# Nanobody designs against an Actinomycetota PDZ domain-containing protein

The target, a PDZ domain-containing protein from Actinomycetota: MIKVDAPPSLLEPLRLADSSDVAVGDAVLAIGSPFGLEGTLTSGIVSALHRQMTAPNDFTITDTIQTDAAINHGNSGGPLLDLRGRVIGVNAQIESDSGGSDGVGFAIPSNTVRSIARQLIERGEVRHAYLGITMVAVPGGVAVTKVQTGTPAERAGLRAATSSKTVHGQERPTGGDIITAFAGLRIDSAEALQSAVDARRPGDEVSITILRNGEQLTIDVTLAVRPARPS

The starting nanobody, numbered sequentially along its chain: QVQLQESGGGLVQPGGSLRLSCAASGSIFPPARMGWYRQAPGKQREQVATITVGGSTDYADSVKGRFTISRDNAKNTVYLQMNSLKPEDTAVYYCNAEQRLGPYNYEESWGQGTQVTVSS

Every structure here, and every gain, loss or tie in binding, is computed rather than measured.

## S to N at position 27, N to L at position 105

The binder's S27, in CDR1, only grazes target R51. N105, in CDR3, hydrogen bonds to target Q194 and the backbone of G132 and I133.

The predicted verdict is improved binding, and this design becomes the parent. N27 finds no steady partner, while L105 packs against target I133, M135, L193 and Q194, and binder Y104 gains a backbone hydrogen bond to G132. Leucine filling a largely nonpolar pocket between strand and helix is the likely reason.

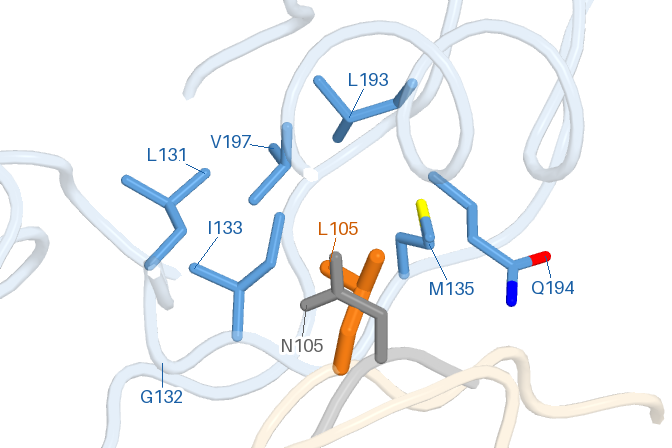
N to L at position 105, with the old side chain gray, the new one orange and target residues including I133, M135, L193 and Q194 blue. Each close-up shows one of several predicted models, with close polar atoms joined by dashes; the text goes by what most predictions agree on, which may be fewer bonds.

## E to Q at position 98, L to V at position 101

In CDR3, E98 forms a salt bridge with target K146, and L101 rests on helix residues A190 and Q194.

Predicted affinity falls sharply relative to the parent, and no reliable pose emerges. Glutamine lacks the charge for the bridge and valine has less reach, so either could be responsible.

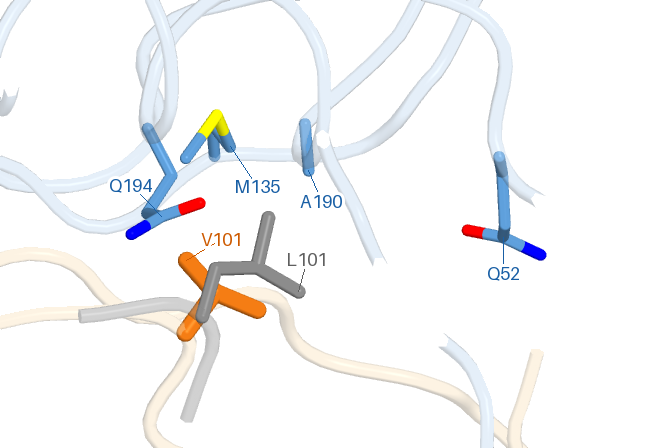
L to V at position 101, with target M135, A190 and Q194.

## I to R at position 28, L to I at position 105, E to Y at position 108

I28 has no steady contact, and L105 fills the pocket. E108, in CDR3, lies against target T134, V136 and T145, hydrogen bonding to T145 and pairing backbones with M135.

These changes leave the modelled hold much looser, with no dependable placement. Isoleucine may fit the pocket poorly, or tyrosine may disrupt the bond to T145.

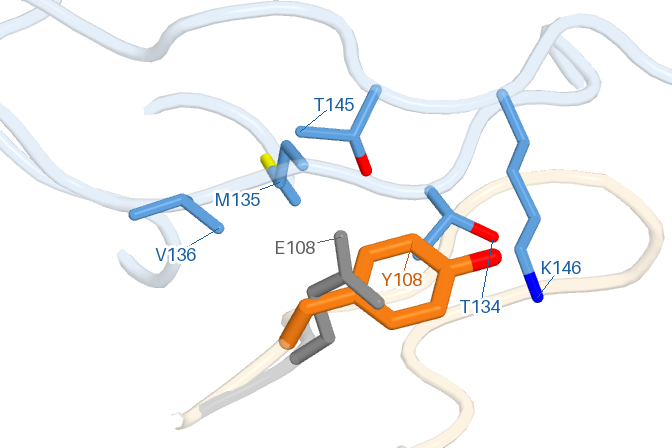
E to Y at position 108, overlaid on the parent's pose, with target T134, V136 and T145.

## Y to G at position 104, E to V at position 108

Y104, in CDR3, leans on target Y130, Q148 and P227 and pairs backbones with G132 and I133. E108 lies along the target strand and bonds to T145.

The computed verdict is greatly reduced binding, with the pose unresolved. Glycine probably sacrifices packing and loosens the loop, while valine cannot make the side-chain hydrogen bond.

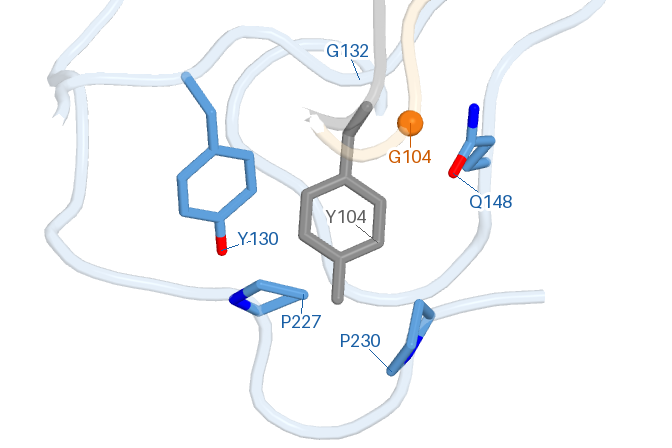
Y to G at position 104, overlaid on the parent's pose, with target Y130, Q148 and P227.

## N to S at position 27, R to K at position 100, G to S at position 102

N27 and the CDR3 residue R100 have no steady partners in the parent, and G102 just brushes target Q194.

Predicted affinity rises, making this the new parent. K100 forms a salt bridge with target D58 and a backbone hydrogen bond to T54, and binder F29 gains packing on A55 and P56. S27 has no steady contact and S102 only light ones, so the contacts of K100 and F29 are the more plausible source.

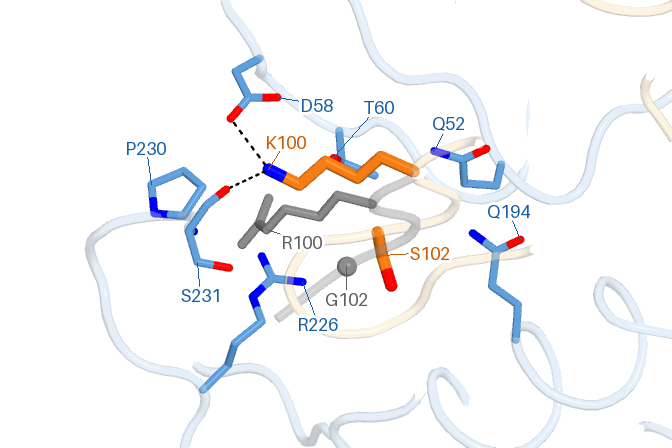
R to K at position 100 and G to S at position 102, with target D58, T60, Q194 and R226.

## L to S at position 101, Y to F at position 106, E to R at position 108

L101 packs on target A190, and its backbone bonds to Q194. Y106, in CDR3, lies on T134 and pairs backbones with I133 and M135. E108 continues that pairing and bonds to T145.

The predicted grip is far looser, and the binder cannot be placed with confidence. Serine gives up nonpolar surface and arginine brings positive charge near target K146, but the contributions cannot be separated.

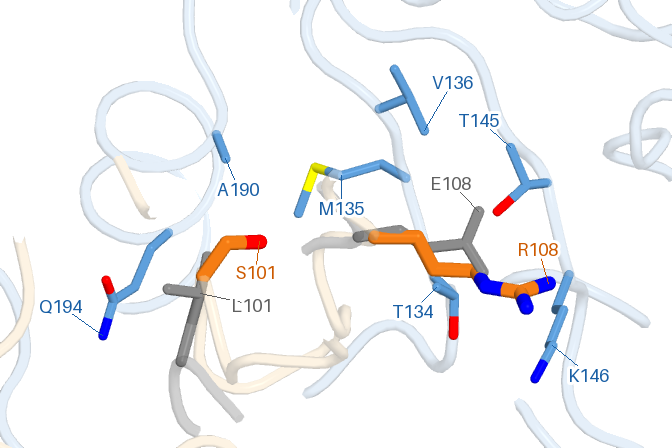
E to R at position 108 and L to S at position 101, overlaid on the parent's pose, with target T145, K146, A190 and Q194.

## I to L at position 28, P to V at position 103, Y to K at position 104

I28 now touches target H50 and F106. P103, in CDR3, contacts T60, R226 and P230. Y104 packs on Y130, T151, R226 and P227 alongside its backbone pairing.

The predicted verdict is essentially unchanged binding, so the parent stays. L28 adds target M53, and V103 shifts to D58, H128 and Y130. K104 retains Y130 and the backbone bonds to G132 and I133, while binder S102 gains a hydrogen bond to D198. The ring at 104 appears dispensable here, though the other changes may compensate.

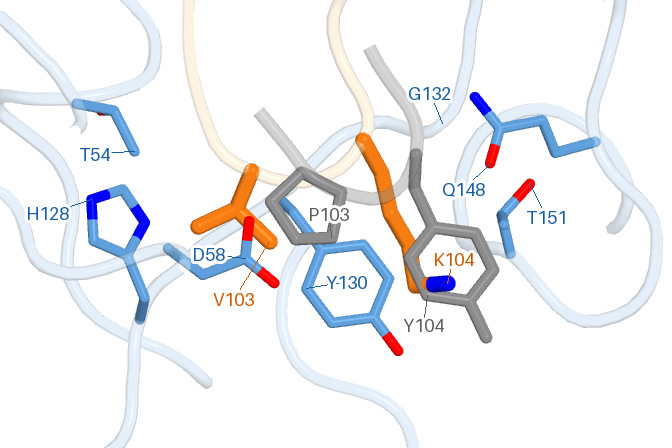
Y to K at position 104 and P to V at position 103, with target D58, H128, Y130 and G132.

## L to N at position 101, P to N at position 103

L101 sits against the target helix at A190 and Q194, and P103 meets T60, R226 and P230.

Computed affinity drops steeply, and no trustworthy pose remains. Both positions turn polar. Since proline was replaceable in the previous design, losing leucine is the stronger suspect.

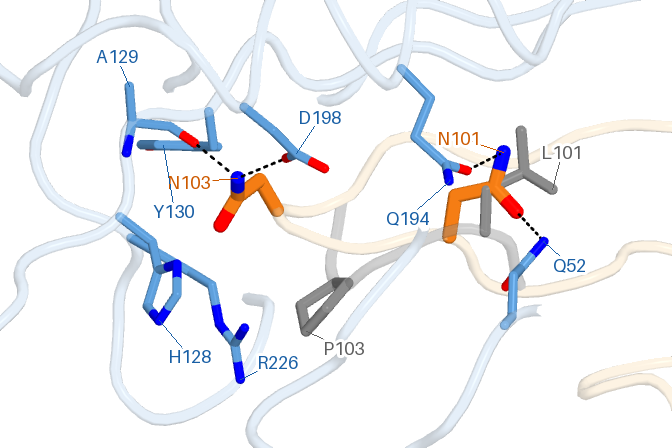
P to N at position 103 and L to N at position 101, with target H128, Y130, Q194 and R226.

## Y to R at position 104, L to V at position 105

Y104 packs around target Y130 and P227, while L105 contacts I133, M135 and Q194.

The pair leaves the expected hold much weaker, with no settled binding mode. Lysine was tolerated at 104, so charge alone is an unlikely explanation. The shorter valine may underfill the pocket.

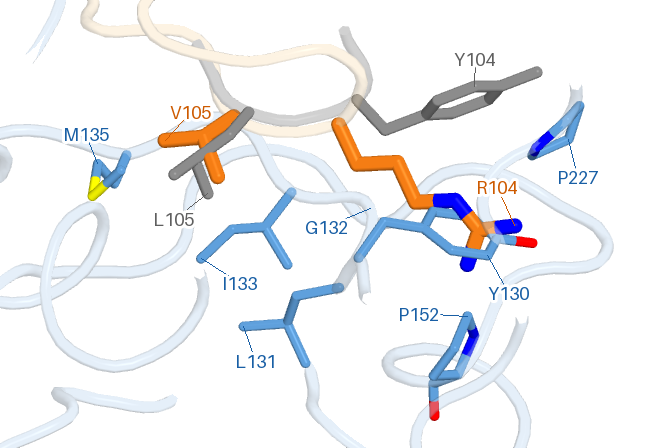
Y to R at position 104 and L to V at position 105, overlaid on the parent's pose, with target Y130, I133 and M135.

## K to Y at position 100, L to H at position 101

K100 bridges to target D58 and bonds to T54 through its backbone. L101 rests on A190 and bonds to Q194.

The modelled verdict is severely reduced binding, without a credible pose. The salt bridge is impossible for tyrosine, but an earlier parent managed without it. A polar ring at 101 fitting poorly against the helix seems likelier.

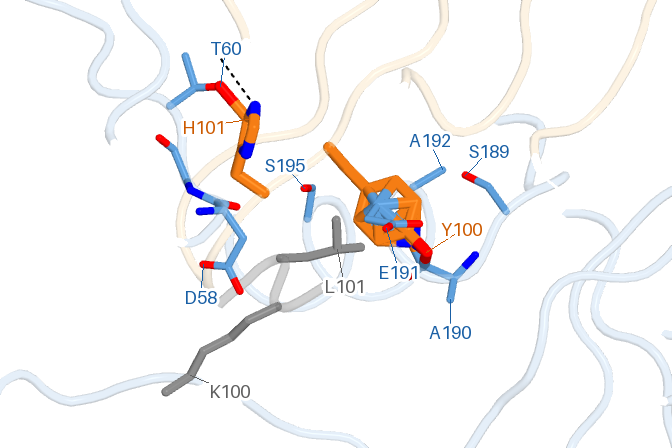
L to H at position 101 and K to Y at position 100, with target D58, T60, A190 and E191.

## I to N at position 28, E to W at position 98, E to Y at position 107

I28 contacts target H50 and F106, and E98 bridges to K146. E107, in CDR3, packs on A190 close to the like-charged E191.

Predicted affinity falls a long way, and the placement is uncertain. Any relief of repulsion at 107 may be outweighed by the lost salt bridge or the bulk of the new rings.

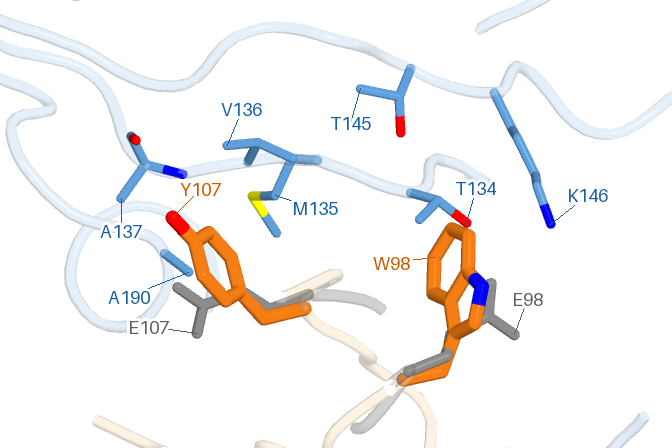
E to Y at position 107 and E to W at position 98, overlaid on the parent's pose, with target T134, K146 and A190.

## F to H at position 29, K to E at position 100

F29, in CDR1, packs on target residues M53 through P56 and on I94. K100 engages D58 and T54.

These changes leave the predicted hold tighter, and the design becomes the parent. H29 has no steady contact, while E100 forms a salt bridge with target R229. Position 100 can apparently use either charge by switching partners. The contacts do not explain why this outweighs the lost CDR1 packing.

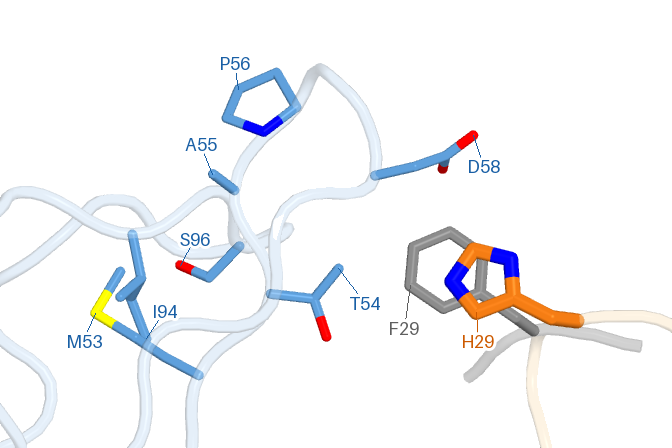
F to H at position 29, with target M53, T54, A55, P56 and I94.

## I to P at position 28, L to N at position 105

I28 lacks a steady partner in this parent, and L105 packs on target I133, M135 and Q194.

The computed verdict is reduced binding. P28 skims target T54, and N105 restores the original hydrogen bonds to the G132 and I133 backbone. Binder S102 gains a bond to Q194 and Y104 one to Q148, while L101 loses its bond to Q194. Mirroring the first design, this suggests that nonpolar packing at 105 is worth more than polar bonding.

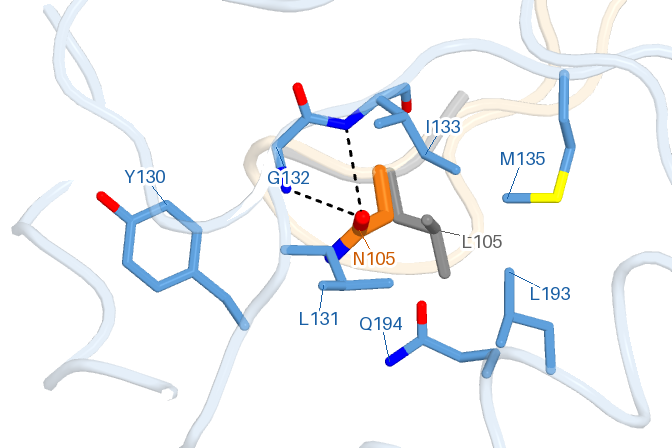
L to N at position 105, with target G132, I133, M135 and Q194.

## S to R at position 102, Y to I at position 106

S102 lightly touches target Q194 and R226. Y106 lies on T134 and pairs backbones with I133 and M135.

Predicted affinity stays about level, and the parent is kept. I106 preserves the tyrosine's contacts, and binder H29 picks up target T54. R102 bridges to D198, packs on Q194 and bonds to the T60 backbone, but nearby R226 may repel it enough to cancel the benefit.

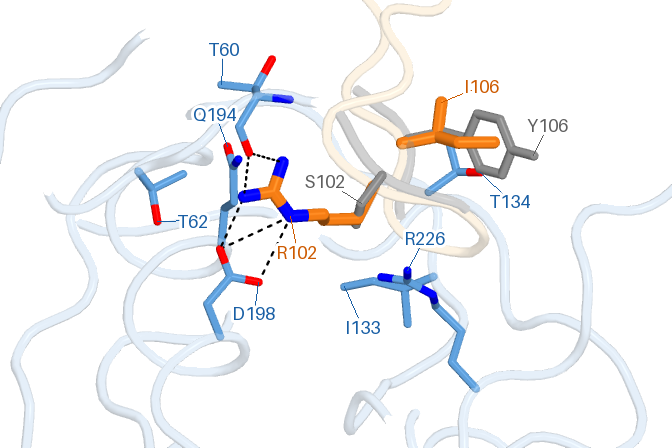
Y to I at position 106 and S to R at position 102, with target T60, T134, D198 and R226.

## L to I at position 105, Y to F at position 106

L105 reaches target I133, M135 and Q194, and Y106 runs along the strand at T134.

The pair leaves the modelled grip far looser. F106 keeps the strand contacts, but I105 trades target I133 and M135 for V197, and L101 loses its backbone bond to Q194. Isoleucine branches closer to the backbone than leucine, which probably keeps it from seating in the pocket.

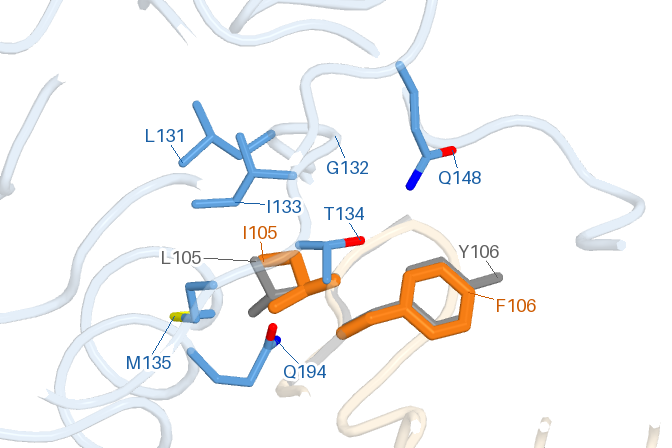
L to I at position 105 and Y to F at position 106, with target I133, T134, M135 and Q194.

## R to K at position 33, L to V at position 101, L to I at position 105

R33, in CDR1, sits near the like-charged target K146. L101 packs on A190 and Q194, and L105 occupies the pocket.

The predicted verdict is greatly reduced binding. K33 remains near K146, V101 barely reaches the helix, and I105 packs only on V197. Binder S102 gains packing on Q194 and Y106 on Q148, but this apparently cannot replace the leucines' contacts.

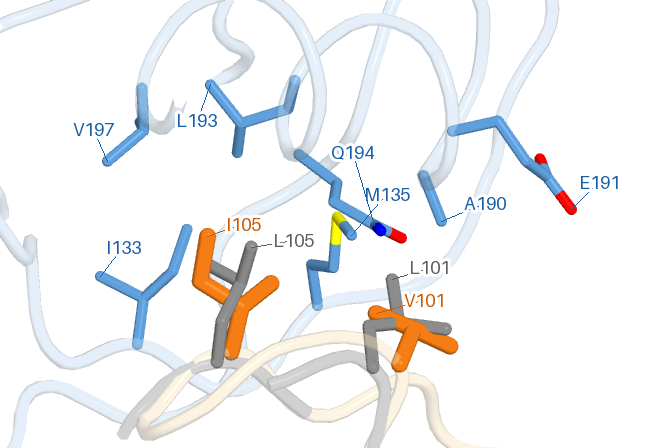
L to I at position 105 and L to V at position 101, with target I133, M135, A190, Q194 and V197.

## The best design overall

The design that introduces H29 and E100 comes out best: QVQLQESGGGLVQPGGSLRLSCAASGSIHPPARMGWYRQAPGKQREQVATITVGGSTDYADSVKGRFTISRDNAKNTVYLQMNSLKPEDTAVYYCNAEQELSPYLYEESWGQGTQVTVSS

It differs from the start by F to H at position 29, R to E at position 100, G to S at position 102 and N to L at position 105. Its predicted binding is far better than the start's, and its interface is modelled with confidence.

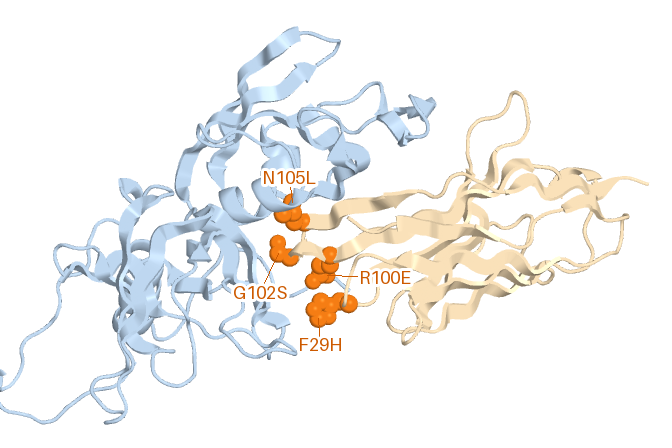
The whole final complex, with the target pale blue, the binder pale orange and the side chains that differ from the start as orange spheres.

## What this target wants from a binder

The predictions favor a CDR3 that pairs its backbone, through positions 104, 106 and 108, with the target stretch from G132 to M135. Beside that pairing, they favor leucine at 105, in the pocket by I133 and M135, and leucine at 101, against A190 and Q194.

They also favor glutamates around this core: binder E98 with target K146, E108 with T145, and E100 with R229, though lysine at 100 can use D58 instead. In the framework, binder R45 bridges to target E171 and W110 packs on it. There is some latitude at 102, 103, 104 and 106, and close CDR1 packing appears optional.

The main things to avoid are isoleucine or valine at 105, shorter or polar residues at 101, and loss of the glutamate at 98 or 108. Every design with such a change has much weaker predicted binding, although each carries other changes too, so no single residue's effect is isolated.